# A helical minibinder at the strand and loop surface of a thioesterase

The chosen site on this thioesterase from Alphaproteobacteria posed a problem of mixed chemistry. Its strands presented nonpolar side chains among positively charged ones, while an adjoining loop offered backbone amides, an asparagine and an arginine. A binder covering such a surface has to fit the nonpolar patches and also compensate the polar groups for the water they lose.

Target sequence: MKDLTRRATFELFTPVTVRFCDTDKLGHVNNVSIASYIEAGRCDLYYKLMQQAQTDARIDVVMARAAIDFRREIFYPGTVEVGSRFIKLGNRSITTGYGVFVDDACVATAECVNVFFDMETRKSVAPDGKLRELLEAAVAR

Starting binder, 94 residues: QEFKFAIKKPKSYLEVFEILDDYYEIFRQLLEKEGNLEGAEQVLAQAEKLYNEWKKKFEKSKSKSDEDAEFLENAKQSVRDIRKKLAKYLAANQ

Modelled complex:
């Protein structure tokens, strides 16, 4: 199992600026905002994958489940870095993992289960060809 | 000696789909990388057993949601994918 609390687990990092509106009355970034930072990393990860695969835009992913661990408080002002990677490839699904860092400190982690979806048929699809090869390589790293 | 893999006990139709979708990769590795046909067949048997158990549970449920039905259908497709790959392997290897 990959240790999502370590920067070394990730190659892709997505910077996100903490906004004042992300905080609660105590000056701490709220949990909904942390989830939005993780989603920024998730989008960045999939966008880069789809560019590499040069696939038909008909295949997309739908988040089926997300689990987030909140480890340390995050404060305004600041910047977080969201590390993201592919963790496990199923036939019709992909699990992705995330670490949220302030400098070297891990402040949150997440795992997401995503189902590959054919937008035309509106059914799950097993990716094949170059897309599957890229996913297999990415999980193996 | 018989291969072993972790048998998970799902708590939802989403988890049934997840488990069966993972079984495809286990099946593929056993068959294509290890040449372990007996192990691959046991994975298929377990996949069919799990799907059939939850299909029966769904058929008997008084409260059927569209989301549960969709995950059950996705789980069904995962089992069919395993069956198709086994059939192709057997045809290619006589």

The starting design met the target through helices 1 and 3. On helix 1, L14, F17 and E18 lay over the target's strands, and D21 faced its G90–S93 segment. Helix 3 reached target N91, R92 and S124. Each variant was made from the current lead, the best design up to that point, and compared with it. All structures and outcomes were computational predictions, untested by experiment.

## Helix 1 across the loop and strands

The variant F17->W + D21->Q was a far poorer predicted binder than the starting design. Binder F17 had rested against target R92, S93 and V115, while binder D21 had hydrogen-bonded to the backbone of target N91, R92 and S93 and to the S93 hydroxyl. The variant could not be placed reliably on the target. An oversized indole or the loss of a carboxylate suited to backbone amides could have been responsible, but the two effects were not separated.

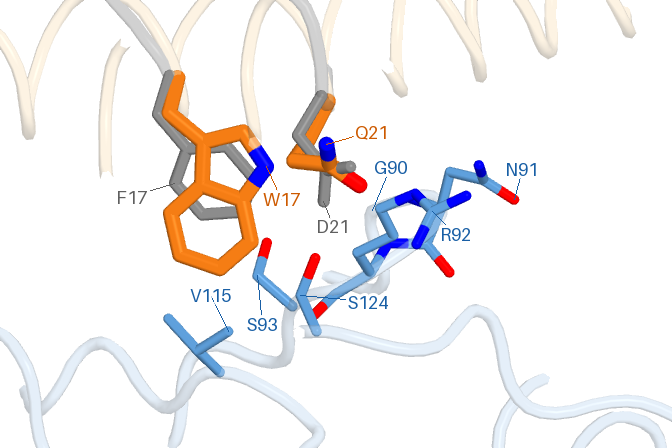
F17->W + D21->Q laid onto the earlier design's pose, with old side chains in gray, new ones in orange, and target residues including N91, R92, S93 and V115 in blue. These views use one predicted model apiece and draw its polar contacts as dashes; only those that persist from model to model count as bonds in the text.

With E25->M + Q77->G, predicted binding was improved. Binder E25 had only grazed target L89 and R132, whereas methionine settled against target G90. On helix 3, the contact of Q77 with target R92 gave way to a hydrogen bond from the glycine backbone. Binder S78 also gained a hydrogen bond to target N91, although binder R80 came near the similarly charged target R92. Nonpolar cover for the loop and a closer approach of helix 3 were both plausible causes. This variant became the current lead.

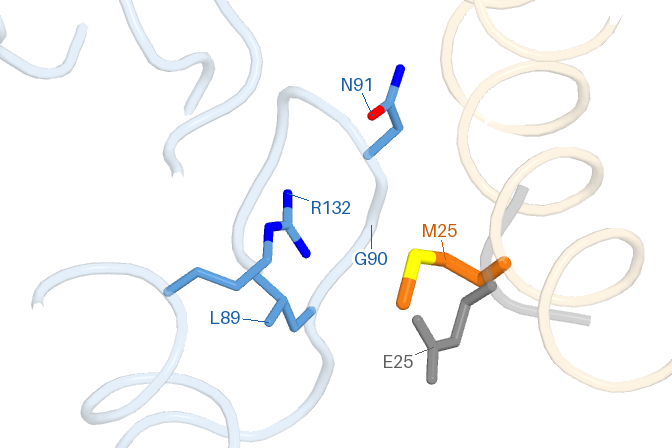
E25->M beside target L89, G90, N91 and R132.

Predicted affinity was much lower for F17->W + E18->N. Binder E18 had formed a salt bridge with target R65 and touched V113, near the site occupied by binder F17, but again no dependable bound arrangement emerged. The recurrence of tryptophan suggested that position 17 had little room for a larger ring, though this mutation was never examined alone.

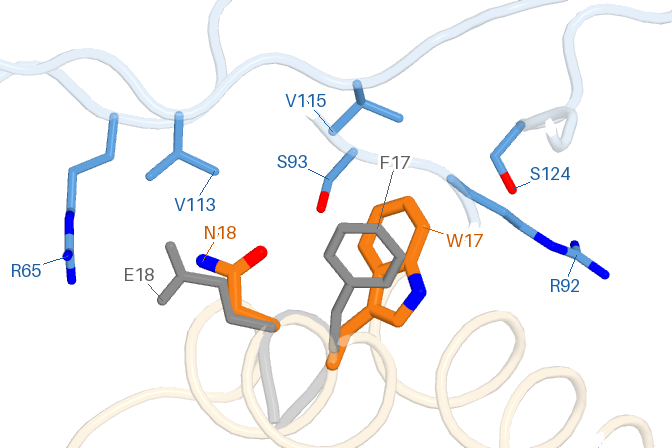
F17->W + E18->N with target R65, R92, S93, V113 and V115.

Combining L14->F + D22->E left predicted binding essentially unchanged. Leucine had touched target A64 and R65, and phenylalanine touched R65 and V113 instead. The longer acid at binder position 22 did not keep the salt bridge to target K88. Binder E18 also lost its bridge to target R65, and binder F17 its contact with target R92. These ion pairs may have contributed little, as is common where water competes for the charges.

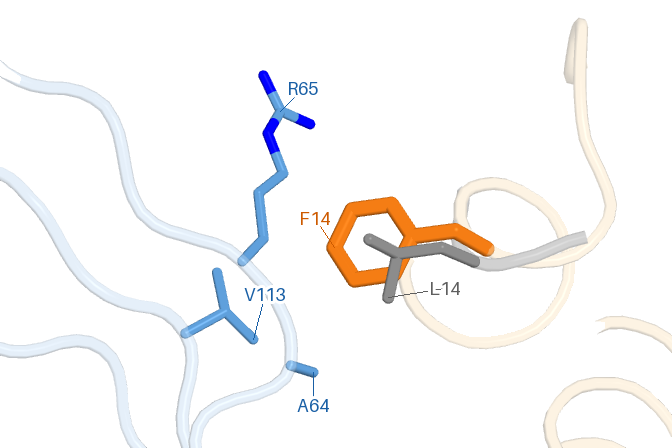
L14->F near target A64, R65 and V113.

On its own, L14->F also performed about as well as the current lead in silico. The ring retained target A64 and R65 and added V113. The bridge from binder E18 to target R65 disappeared again, while one formed between binder R28 and target E136. The similar outcomes with and without D22->E implied that the bridge to target K88 was dispensable in this setting. Neither mutation was retained.

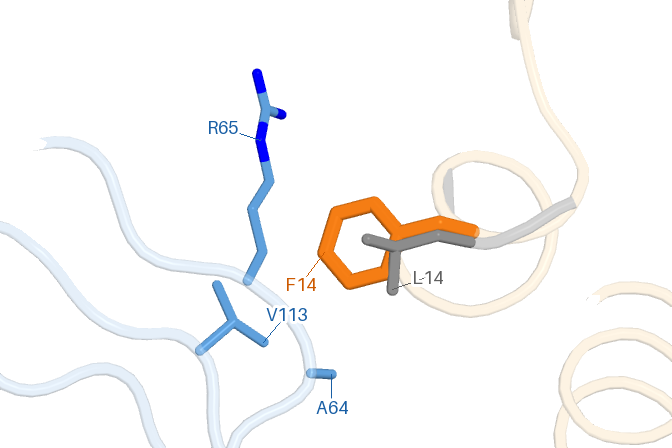
The single mutation L14->F with target A64, R65 and V113.

## Helix 3 and the charged rim

The mutation E73->D made no appreciable difference to predicted affinity. Glutamate had no persistent partner on the target, and aspartate merely brushed target K123, consistent with a peripheral position. The current lead was kept.

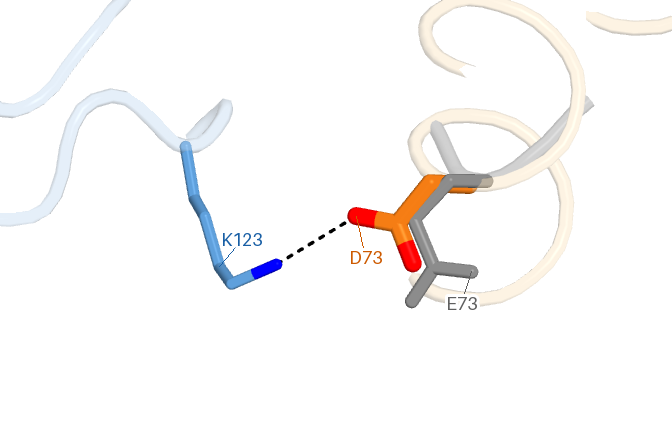
E73->D and target K123.

The pair R28->K + R80->E outperformed the current lead in silico. Binder R28 had been close to target R132, and binder R80 to target R92, each setting positive charges side by side. In the variant, K28 made glancing contact with target E136, and E80 had no lasting contact. Relief of repulsion was therefore a likelier explanation than new attraction, although the share of each mutation was unknown. Both were carried forward.

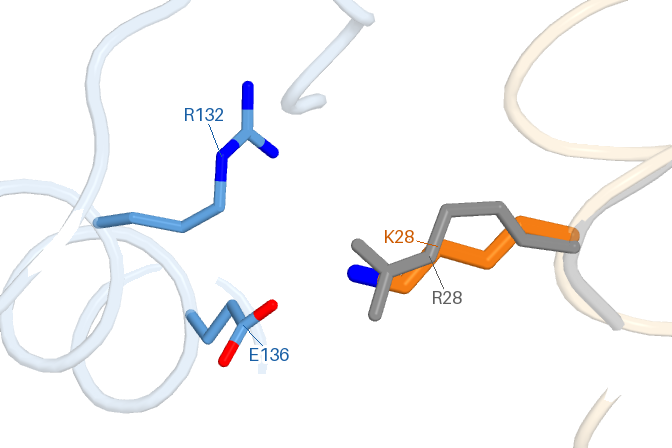
R28->K with target R132 and E136.

Predicted binding stayed about the same with S78->H. Histidine preserved the serine's hydrogen bond to target N91 and also leaned against N91 and R92. Binder M25 gained contact with target N91, and binder N74 bonded to the backbone of target S124. However, binder F17 lost contact with target R92 and S93, and binder D21 no longer packed against R92. Gains and losses appeared to cancel, and serine remained.

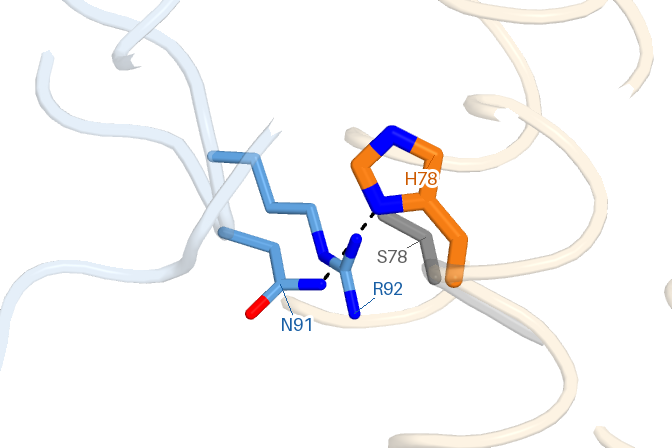
S78->H beside target N91 and R92.

## Around target N91 and R92

For M25->L + D81->Q, predicted binding was reduced. Leucine kept the contact with target G90 and added N91. Glutamine still hydrogen-bonded to target N91 but could not reproduce the aspartate's salt bridge to R92. That arginine found new interactions with binder D21, N74 and S78, while the links from binder S78 to target N91 and from binder E18 to target R65 were lost. Removing the charge at position 81 was a plausible cause, though a cost from leucine could not be excluded.

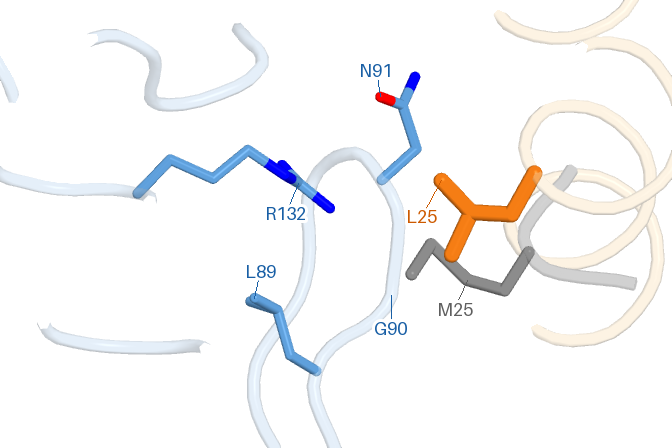
M25->L with target L89, G90, N91 and R132.

The variant N74->H + D81->S underperformed in silico. Histidine maintained the hydrogen bond to target S124 and added contact with F117. Serine at binder position 81 kept a hydrogen bond to target N91, but the salt bridge to R92 was gone, as was the bond from binder S78 to N91. This repeated pattern strengthened the inference that the D81 carboxylate helped to organize the polar contacts around the loop.

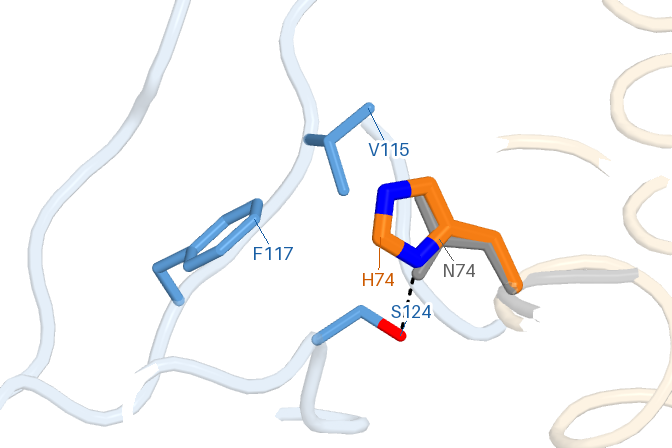
N74->H near target V115, F117 and S124.

Introducing F17->Y + D81->L sharply lowered predicted affinity. No credible complex was obtained, so the contacts of binder F17 with target R92, S93 and V115, and of binder D81 with N91 and R92, had no counterparts to inspect. Tyrosine may have forced a hydroxyl into a snug site, and a leucine side chain could supply neither a hydrogen bond nor a charge. Either change might have sufficed, and the current lead stood.

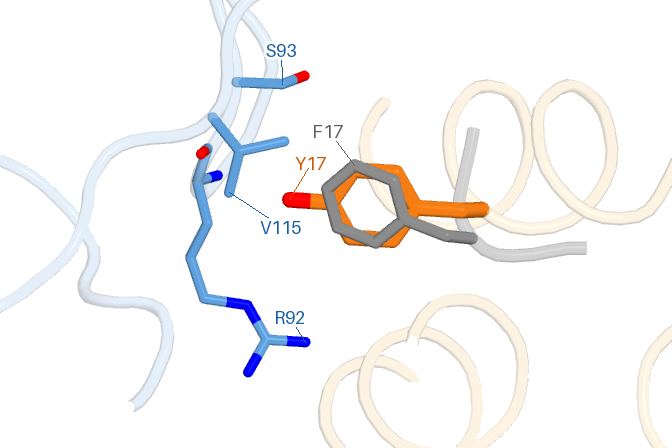
F17->Y with target R92, S93 and V115.

The mutation Y24->A gave a far better predicted binder. Alanine still touched target N91, as tyrosine had, but binder M25 now also lay against N91 and binder K28 hydrogen-bonded to it. Binder L14 lost its contact with target A64. Because the mutation was made alone, the gain could be assigned to it. The aromatic ring had probably crowded the target asparagine, and its removal allowed neighbouring side chains to close in. This variant became the current lead.

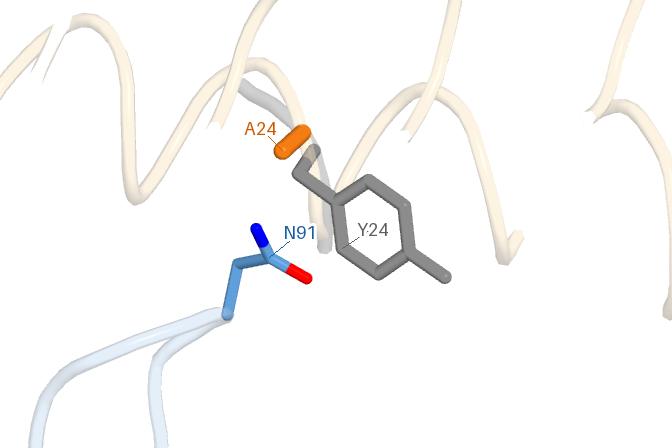
Y24->A beside target N91.

In this background, S78->H reduced predicted binding. As before, histidine kept the hydrogen bond to target N91 and pressed against N91 and R92, while binder F17 lost its packing with target R92 and S93, and binder D21 with R92. Binder N74 gained contacts with target F117 and the S124 backbone. These changes closely resembled those of the earlier, neutral case and did not explain the difference, although a closer fit after Y24->A may have left less tolerance for bulk.

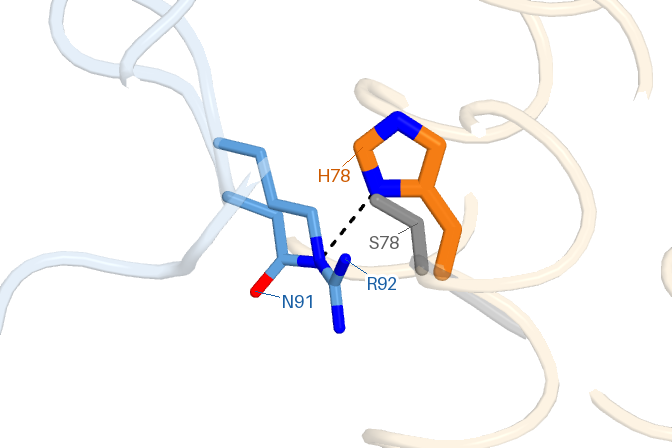
S78->H shown with target N91 and R92.

## The strand surface and the loop's flank

Predicted affinity was far lower with E70->F. Binder E70 had lain against target F117, and phenylalanine did the same. Elsewhere, binder D21 lost its hydrogen bond to the backbone of target S93. The rigid ring may have shifted the binder on the loop, but the contacts accounted poorly for so large an effect.

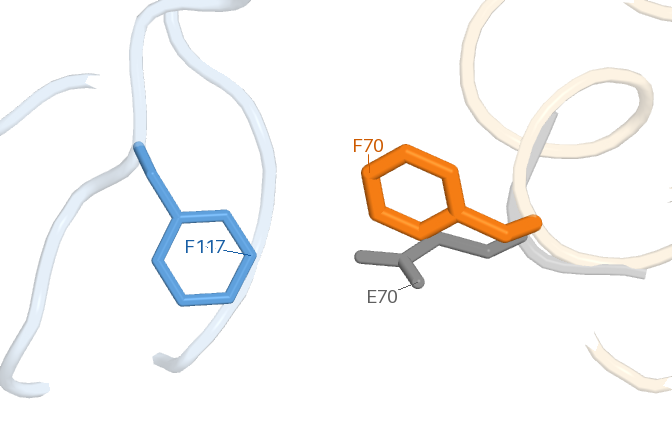
E70->F and target F117.

The combination A45->S + S78->H was a poorer predicted binder than the current lead. Position 45, on binder helix 2, made no sustained target contact with either side chain. Histidine again added packing against target N91 and R92, while binder F17 and D21 lost some of theirs, and binder L14 and N74 gained contacts elsewhere. Since S78->H alone had given a similar result, there was no evidence of a separate effect from A45->S.

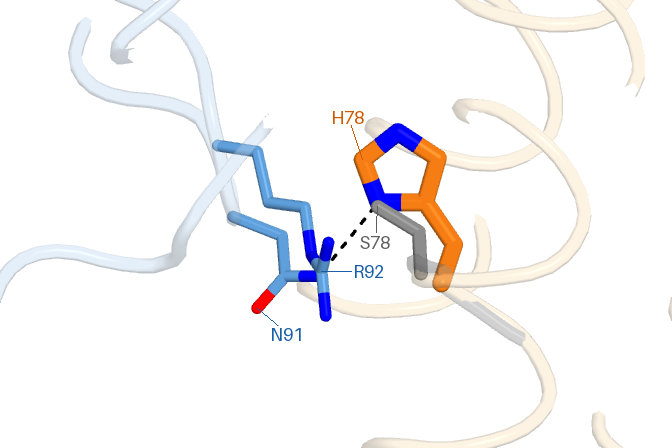
The S78->H mutation next to target N91 and R92.

Applied to the current lead, L14->F left predicted affinity about level. Leucine had touched only target R65, and phenylalanine added V113. Binder E18 once more lost its salt bridge to target R65, and binder F17 its contact with target R92. The larger side chain seemed to exchange one interaction for another, and leucine was kept.

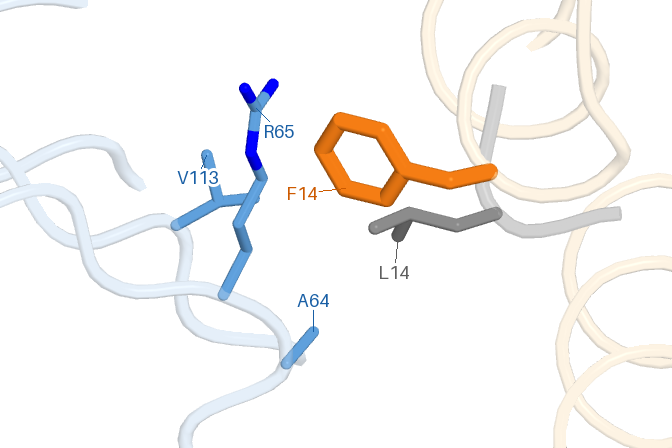
L14->F alongside target A64, R65 and V113.

With S78->L, predicted binding was greatly reduced. Leucine lay against target N91 and R92 but could not form the serine's hydrogen bond. Binder D81 also lost its bond to target N91, and binder F17 drew away from target R92 and S93. New contacts from binder L14 to target A64 and from binder E18 to target V113 did not compensate. Leucine probably brought crowding like that of histidine while also depriving the target amide of partners, which would explain its heavier penalty.

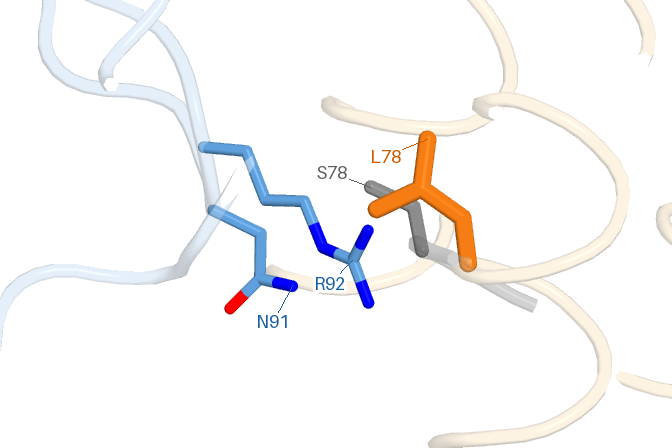
S78->L with target N91 and R92.

## The interface as a whole

The best design carried Y24->A + E25->M + R28->K + Q77->G + R80->E. It far outperformed the starting design in silico, and its interface was modelled with confidence.

Final sequence: QEFKFAIKKPKSYLEVFEILDDYAMIFKQLLEKEGNLEGAEQVLAQAEKLYNEWKKKFEKSKSKSDEDAEFLENAKGSVEDIRKKLAKYLAANQ

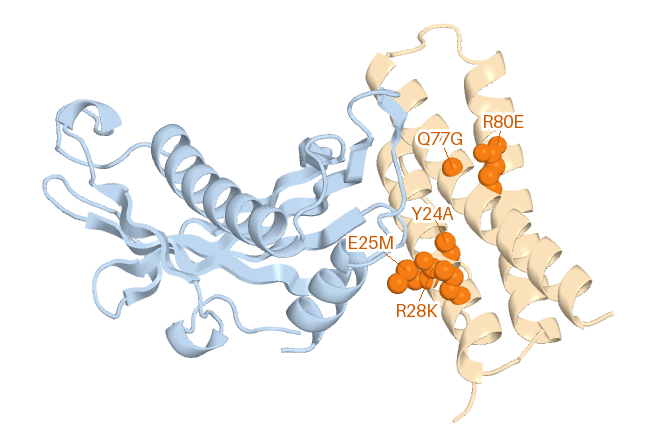
The final complex, with the target in pale blue, the binder in pale orange, and side chains that differ from the start as orange spheres.

The predictions favored a binder built around the target's G90–S93 segment. Binder D21 offered a carboxylate to its backbone, F17 a phenyl ring to target R92, S93 and V115, and D81 an acid to target N91 and R92. Every variant altering these positions was a poorer predicted binder, although none was a single mutation. Target N91 was best accommodated by a small residue at binder position 24 and a small hydrogen-bonding one at 78. Methionine at 25 with glycine at 77, and lysine at 28 with glutamate at 80, were favored as pairs.

Binder positions 14, 22 and 73 tolerated the substitutions tried. The predictions argued against bulk at 24 and 78, phenylalanine at 70 and, less directly, larger rings at 17, neutral residues at 21 and 81, and arginines facing target R92 and R132. Overall, they favored giving the loop room and polar partners over adding large side chains to enlarge the contact surface.